User: An arginine, met by several binder side chains at once, stands out in a basic patch of the signal recognition particle 19 kDa protein from Methanococcoides burtonii. That protein is the target of an 83-residue minibinder.

Target: MREKGKLVIWPANLDKSRSRKGGRIISRKSSLEAPLLRELTAAAEKLNLNPEVEADKKYPRTWWESSGRILVDNNEAKTMVARKIAKTIKEARGG

Starting binder: NRKKLRRKMIKKSKKLRKEFDKLYKKIKKDLGSKEALKEIKDFLDKYEKDIDDVDDVLGDSYSKYDNLWDDILYVHEAILLAQ

Predicted structure:
Amino acid sequence: MREKGKLVIWPANLDKSRSRKGGRIISRKSSLEAPLLRELTAAAEKLNLNPEVEADKKYPRTWWESSGRILVDNNEAKTMVARKIAKTIKEARGG
Amino acid sequence: NRKKLRRKMIKKSKKLRKEFDKLYKKIKKDLGSKEALKEIKDFLDKYEKDIDDVDDVLGDSYSKYDNLWDDILYVHEAILLAQ
């Protein structure tokens, strides 16, 4: 998903508890328990992806949840960026 | 041993591409239909483990040569937005 020429990354995209049909886009092994919008933002900043935060956005078809999303630089495939963000969050959580 | 695992995952990835192309042919006419939503969800359910296995082994190197994950992601998101 892309907007304004940037990659859109949702917490759901990195969530180990979600199925792929539920929005996970990297493997469960690469994913995180309960990823937070602030964690995505901090990881993207550390990776120099110039994150833009949209706190009130909802992942499609999950109208009961407001997780927010980030918009990041579009220099690599979305799944590669998502893996890097997830790895960076894991490192920030203590490995 | 790693060479054998990578070859196995490349073969599995080629099978996944064929199954995805079959699916897309069926649904591309109307991505906003209930059928398209059901078909993509059933595909992702059925192949979730295979996709994860290939992703874990081939990940970064495979995505440079085949846009399979990007194509699956694009179509899934397009279907969700069209509902």
């Amino acid at each position: 998903m892309r907007e304004k020429g940037k990659l859109v990354i949702w917490p759901a995209n990195l969530d180990k508890s979600r199925s792929r049909k539920g929005g996970r886009i990297i493997s469960r092994k690469s994913s995180l328990e309960a990823p937070l919008l602030r964690e995505l933002t901090a990881a993207a900043e550390k990776l120099n992806l110039n994150p833009e935060v949209e706190a009130d956005k909802k992942y499609p078809r999950t109208w009961w949840e407001s997780s927010g999303r980030i918009l990041v630089d579009n220099n690599e495939a979305k799944t590669m960026v998502a893996r890097k963000i997830a790895k960076t969050i894991k490192e920030a959580r203590g490995g | 041993n790693r060479k054998k695992l990578r070859r196995k995952m490349i073969k599995k990835s080629k099978k996944l591409r064929k199954e995805f192309d079959k699916l897309y042919k069926k649904i591309k006419k109307d991505l906003g239909s209930k059928e398209a939503l059901k078909e993509i969800k059933d595909f992702l359910d059925k192949y979730e483990k295979d996709i994860d296995d290939v992703d874990d082994v081939l990940g970064d190197s495979y995505s440079k040569y085949d846009n399979l994950w990007d194509d699956i992601l694009y179509v899934h998101e397009a279907i969700l937005l069209a509902q």

How do they fit together?

Advisor: All structures here are predicted, and the binding outcomes are computed from them rather than measured. The arginine is target Arg20. Binder helix 2 runs past it and target Lys21, Arg24 and Ser27, the following loop reaches target Arg83, and helix 3 meets target Met1, Arg61 and Lys78. Each mutant is compared with the template, meaning the best design so far.

User: Does predicted binding get worse or better with Leu73Asp?

Advisor: Better, most likely, and this mutant becomes the template. Like leucine, the aspartate in helix 3 rests against target Ile25 and Lys78, but it adds salt bridges to Arg61 and Lys78 as the binder shifts. An acid probably suits these basic surroundings better.

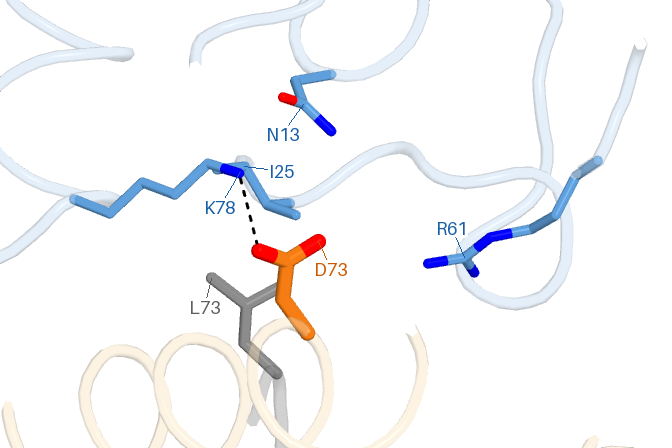
Leu73Asp, with the old side chain gray, the new one orange, and target Ile25, Arg61 and Lys78 blue. In every panel, a dashed line is a polar contact in that particular model; the text follows the consensus of the predictions, so the two can differ.

User: Is the mutant combining Gly59Tyr, Trp69Gln, His76Tyr and Leu80Tyr expected to bind less well than the template?

Advisor: Yes, far less well. In the template, loop residue Gly59 grazes target Ser27, while Trp69, His76 and Leu80 of helix 3 meet target Arg20, Arg61 and Pro60, respectively. The mutant cannot be placed reliably on the target, and no single mutation can be blamed.

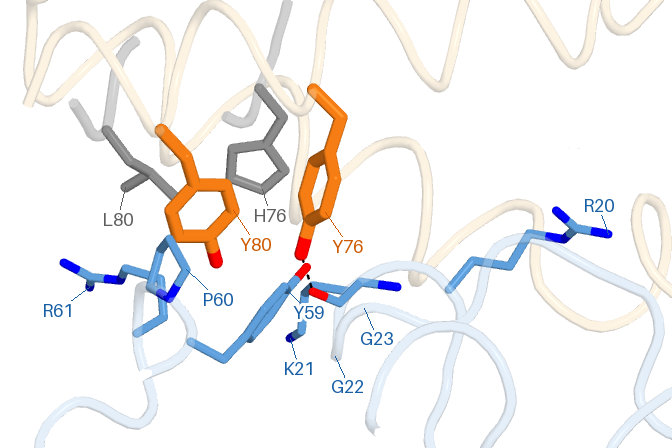
His76Tyr and Leu80Tyr, with target Arg20, Lys21, Tyr59, Pro60 and Arg61.

User: Does Asp66Asn compromise recognition of the target?

Advisor: No, predicted recognition improves, and the mutation is kept. This helix 3 position gives up a salt bridge to target Arg83 and now only brushes Thr79 and Arg83. Meanwhile, binder Glu77 gains a hydrogen bond to target Tyr59 and a salt bridge to Arg61, so the benefit may be indirect.

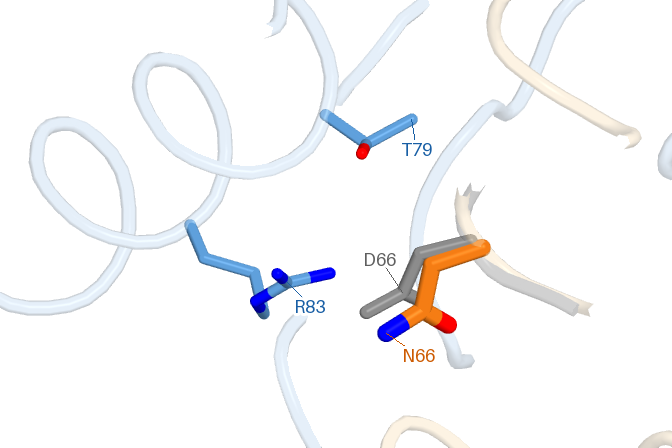
Asp66Asn, with target Thr79 and Arg83.

User: True or false: compared with the template, Trp69Leu changes binding very little.

Advisor: True, as modelled, so the template stays. Tryptophan lies against target Arg20, whereas leucine, in a shifted pose, just reaches Thr79 and Arg83. The large ring seems dispensable.

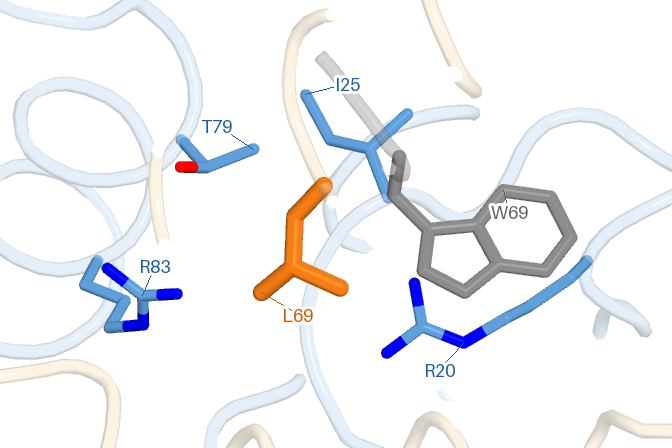
Trp69Leu, with target Arg20, Ile25, Thr79 and Arg83.

User: In your opinion, does Lys41Asp push affinity up or down?

Advisor: Neither direction, the prediction suggests, and it is set aside. The lysine in helix 2 has no steady partner, while aspartate touches target Lys21 and pairs with Arg61. However, the binder shifts and its Asp55 loses a salt bridge to target Arg24, so gains and losses may cancel.

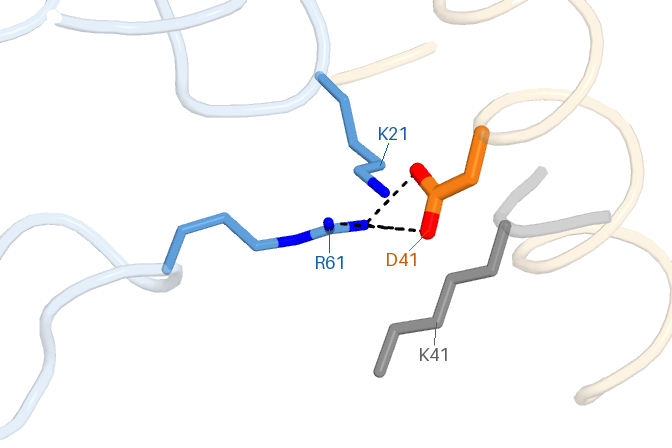
Lys41Asp, with target Lys21 and Arg61.

User: Categorise Tyr65Phe: affinity-enhancing, affinity-reducing or affinity-neutral.

Advisor: Affinity-reducing, by a large predicted margin. Phenylalanine in helix 3 makes fuller contact with target Arg20 than tyrosine does, but binder Asp70 loses its hydrogen bonds to target Lys78 and Thr79. The tyrosine hydroxyl may help hold this helix in position.

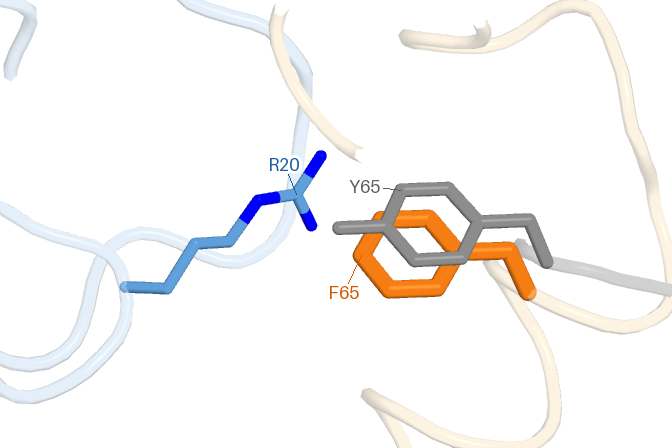
Tyr65Phe, with target Arg20.

User: Can you tell me whether modelled binding gets worse or better with Lys14Asn?

Advisor: Most likely neither, and the template is unchanged. This position is in helix 1, where neither side chain makes lasting contact with the target.

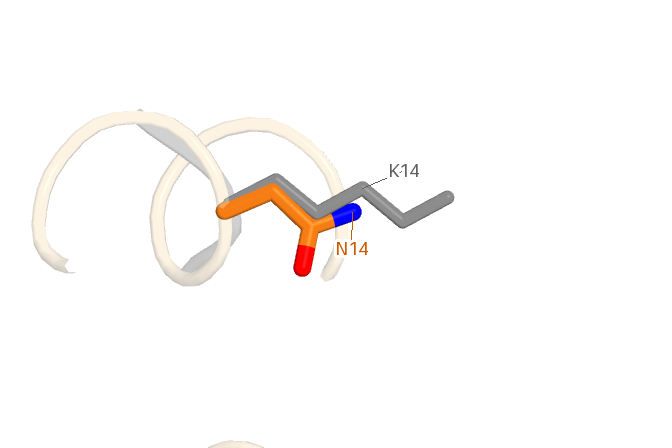
Lys14Asn, with no target residue close enough to be drawn.

User: Does the mutant with Asp55Glu, Trp69Leu, His76Val and Leu81Tyr bind less well than the template?

Advisor: Yes, it is predicted to bind less well. In helix 2, Glu55 keeps the salt bridge to target Arg20 but trades Arg24 for Arg83 as the pose changes. In helix 3, Leu69 leaves target Arg20, Val76 loses histidine's hydrogen bond to target Arg61, and Tyr81 loses leucine's contact with target Met1. Trp69Leu is neutral alone, but the other effects cannot be separated.

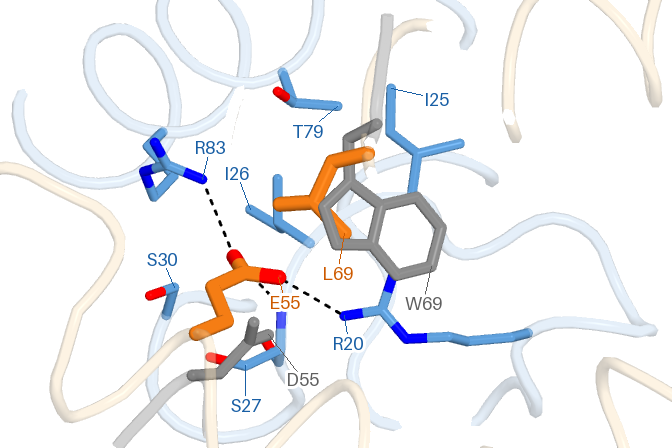
Asp55Glu and Trp69Leu, with the old binder laid onto the new pose, near target Arg20, Ser27, Thr79 and Arg83.

User: Does Asp60Val compromise recognition?

Advisor: No, computed recognition is unaffected, and the template stays. The loop aspartate hydrogen-bonds to target Ser27 and Ser30 and pairs with Arg83. Valine instead leans on target Met80 in a shifted pose, where nonpolar contact may make up for the lost polar bonds.

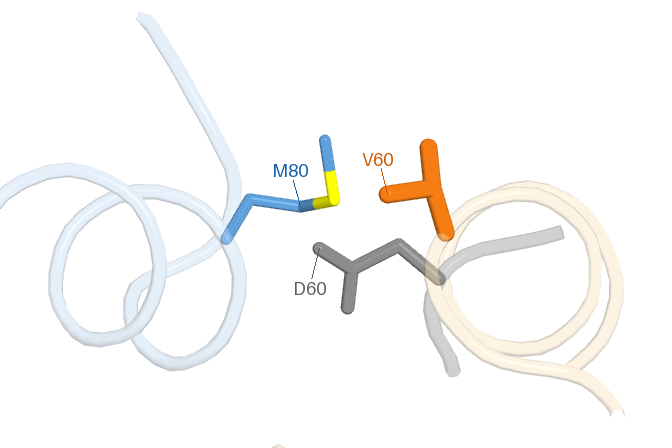
Asp60Val, with the old binder laid onto the new pose, near target Met80.

User: True or false: Asp55Gly changes binding very little.

Advisor: False; predicted binding deteriorates sharply. Aspartate forms salt bridges with target Arg20 and Arg24, while glycine scarcely reaches Arg83. The binder shifts, and its Asp60 loses hydrogen bonds to target Ser27 and Ser30. Removing an acid from this basic patch is probably costly, and flexible glycine may also loosen helix 2.

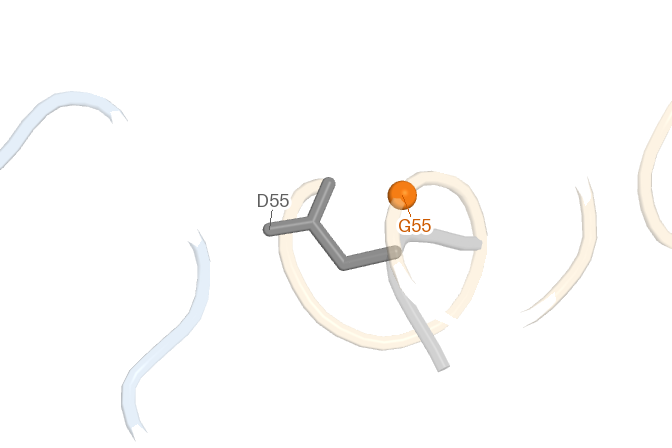
Asp55Gly, with the old binder laid onto the new pose and no target residue close enough to be drawn.

User: Which way do you expect Asp70His to push affinity?

Advisor: Down, and the predicted drop is large. This helix 3 aspartate hydrogen-bonds to the backbone of target Lys78 and Thr79 and to the Thr79 side chain, whereas histidine finds no stable contact. A compact carboxylate accepts hydrogen bonds well from neighbouring backbone amides, an arrangement the ring probably cannot copy.

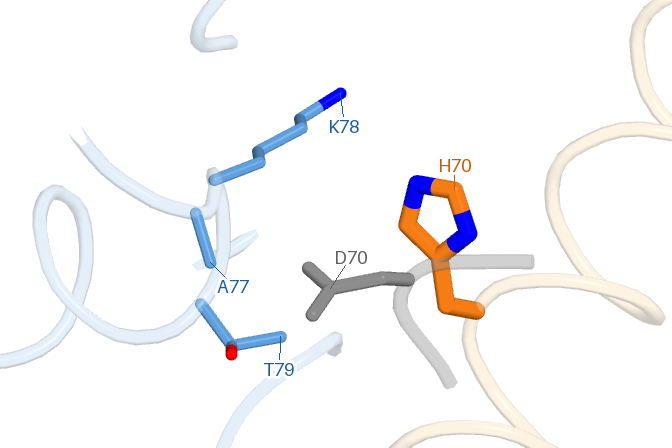
Asp70His, with target Ala77, Lys78 and Thr79.

User: Is Ile51Leu affinity-enhancing, affinity-reducing or affinity-neutral?

Advisor: Affinity-reducing, in the prediction. Both side chains reach from helix 2 to target Arg20, but with leucine the binder moves and its Asp55 loses the salt bridges to target Arg20 and Arg24. The cost may come from how this template settles around the differently branched side chain.

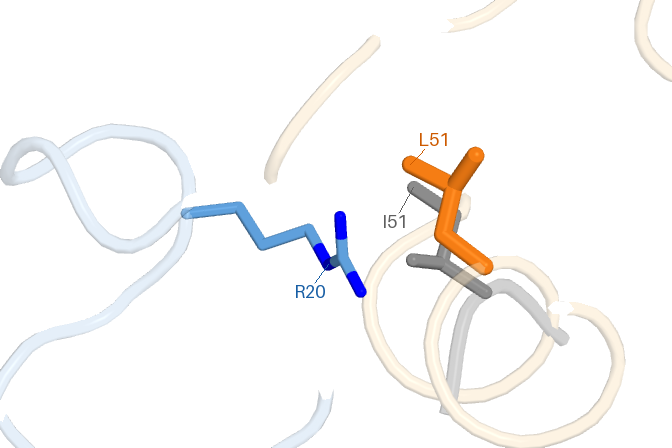
Ile51Leu, with the old binder laid onto the new pose, near target Arg20.

User: Is binding expected to get worse or better with Asn66Gln?

Advisor: Worse, most likely. The longer amide turns a glancing contact with target Arg83 into a hydrogen bond, yet binder Asp73 and Glu77 lose contacts with target Met1. The extra length may disturb the fit farther along helix 3.

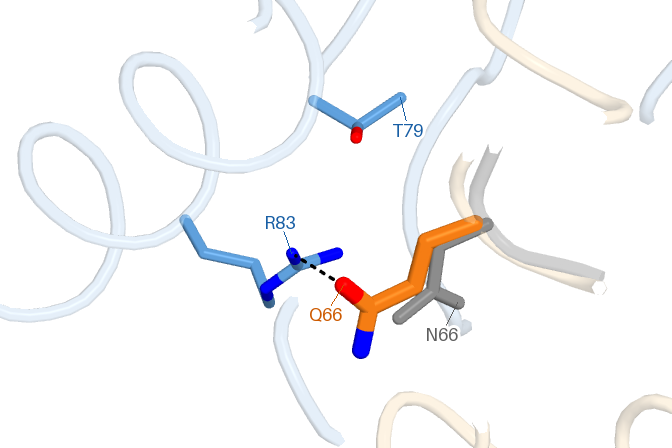
Asn66Gln, with target Thr79 and Arg83.

User: Does the Asn66Tyr mutant bind less well than the template?

Advisor: Yes, far less well, as computed. Tyrosine lies against target Arg83, but binder Asp70 and Asp73 lose hydrogen bonds to the target backbone. Taken with aspartate and glutamine, this suggests that position 66 prefers a small, uncharged side chain.

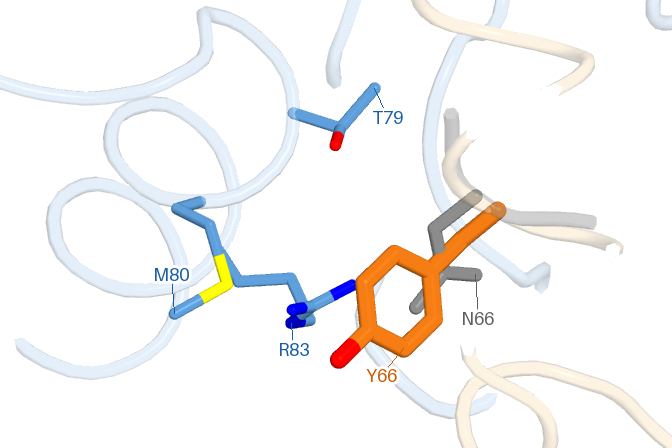
Asn66Tyr, with target Thr79, Met80 and Arg83.

User: Do Lys41Asp, Ile51Leu, Trp69Leu and Glu77Met together compromise recognition?

Advisor: No, predicted recognition improves, and all four enter the template. In a shifted pose, Asp41 gains a salt bridge to target Arg61, Leu51 stays against target Arg20, and Leu69 meets target Thr79 instead of Arg20. In helix 3, Met77 gives up glutamate's polar bonds and nestles against target Met1, Tyr59 and Pro60, a surface that plausibly suits a flexible, nonpolar side chain.

The first three mutations are neutral or harmful singly, but Glu77Met never appears alone, so the credit belongs to the combination.

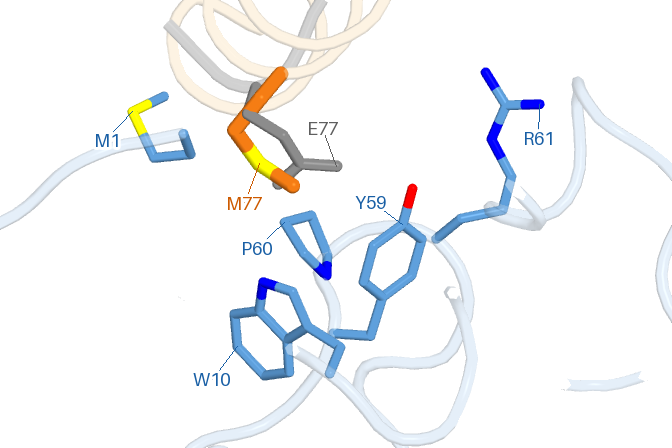
Glu77Met, with target Met1, Trp10, Tyr59, Pro60 and Arg61.

User: True or false: against this template, Gly59Asp changes binding very little.

Advisor: True, according to the prediction, so it is not kept. The loop retains its backbone hydrogen bond to target Arg83, and aspartate adds a salt bridge to the same residue without evident benefit.

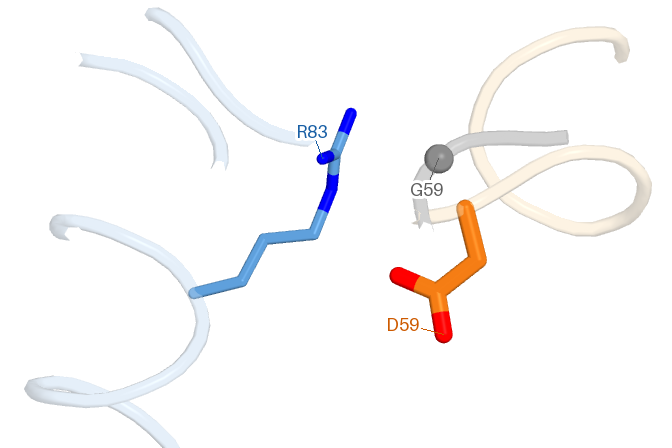
Gly59Asp, with target Arg83.

User: Would you say Gly59Glu pushes affinity up or down?

Advisor: Up, though the predicted gain is slight, and it joins the template. Glutamate keeps the backbone hydrogen bond to target Arg83 and adds no contact of its own. Binder Asp60 gains contacts with target Met80 and Arg83, but it does so with Gly59Asp too. The small advantage may instead come from binder Asp55 regaining its salt bridge to target Arg20.

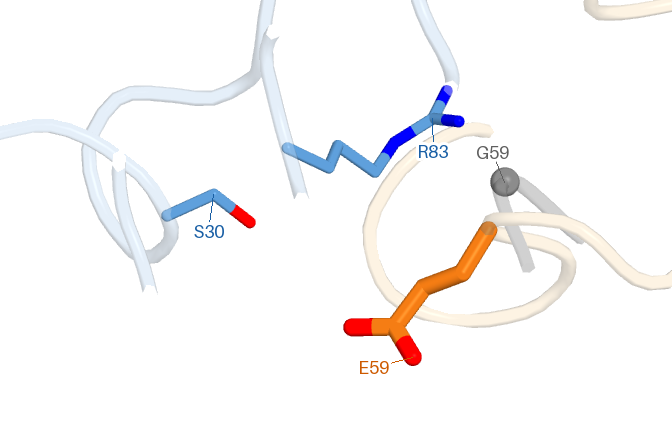
Gly59Glu, with target Ser30 and Arg83.

User: Categorise Asp56Glu: affinity-enhancing, affinity-reducing or affinity-neutral.

Advisor: Affinity-neutral, as modelled, so aspartate stays. Both acids reach from helix 2 to target Lys29, but glutamate loses the hydrogen bond to target Ser27. A new salt bridge between binder Asp70 and target Arg2 may compensate.

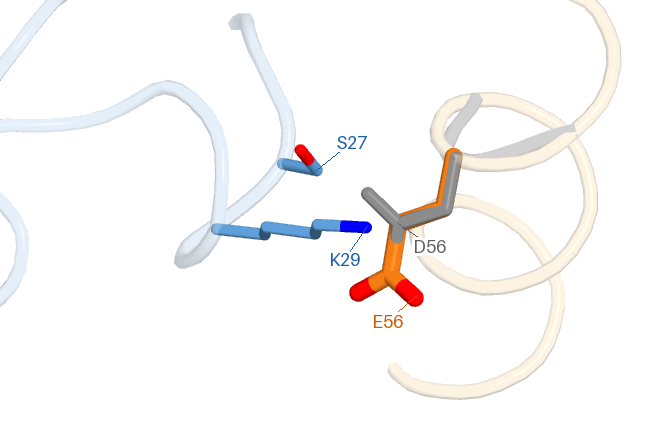
Asp56Glu, with target Ser27 and Lys29.

User: Which design is best overall?

Advisor: The one carrying Lys41Asp, Ile51Leu, Gly59Glu, Asp66Asn, Trp69Leu, Leu73Asp and Glu77Met. It is predicted to bind far better than the start, and its interface is modelled with confidence.

Its sequence: NRKKLRRKMIKKSKKLRKEFDKLYKKIKKDLGSKEALKEIDDFLDKYEKDLDDVDDVLEDSYSKYNNLLDDIDYVHMAILLAQ

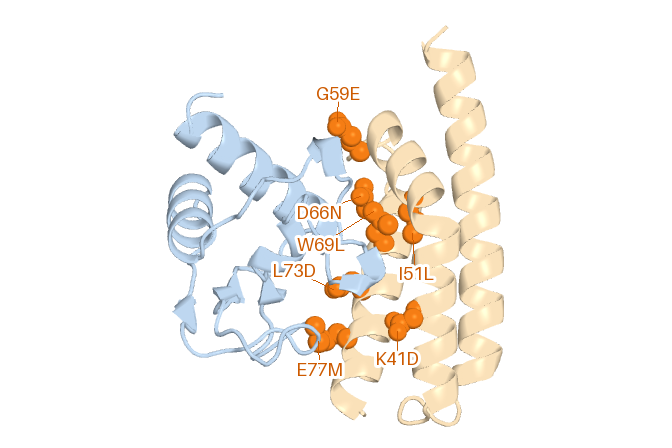
The whole final complex, with the target pale blue, the binder pale orange, and side chains that differ from the start as orange spheres.

User: What does this target want from a binder?

Advisor: The predictions favor acids facing its arginines and lysines, with nonpolar side chains alongside. On binder helix 2, Glu48, Asp52 and Asp55 engage the patch around target Arg20 and Arg24, Asp41 and Asp45 meet target Lys21, and Leu44 and Leu51 lie against target Arg20.

On helix 3, they favor Asp70 for hydrogen bonds to the target backbone, Asp73 beside target Lys78, tyrosine at 65 and the small, neutral asparagine at 66. Binder Met77 and Leu80 cover the surface around target Pro60, although Met77 is supported only in company with Asp41, Leu51 and Leu69. The loop seems more forgiving, accepting valine at 60 and slightly preferring glutamate at 59.

The predictions argue against glycine at 55, phenylalanine at 65, larger side chains at 66, histidine at 70 and Ile51Leu on its own. They also favor judging a new salt bridge by what happens across the whole interface, since adding one often leaves expected binding unchanged.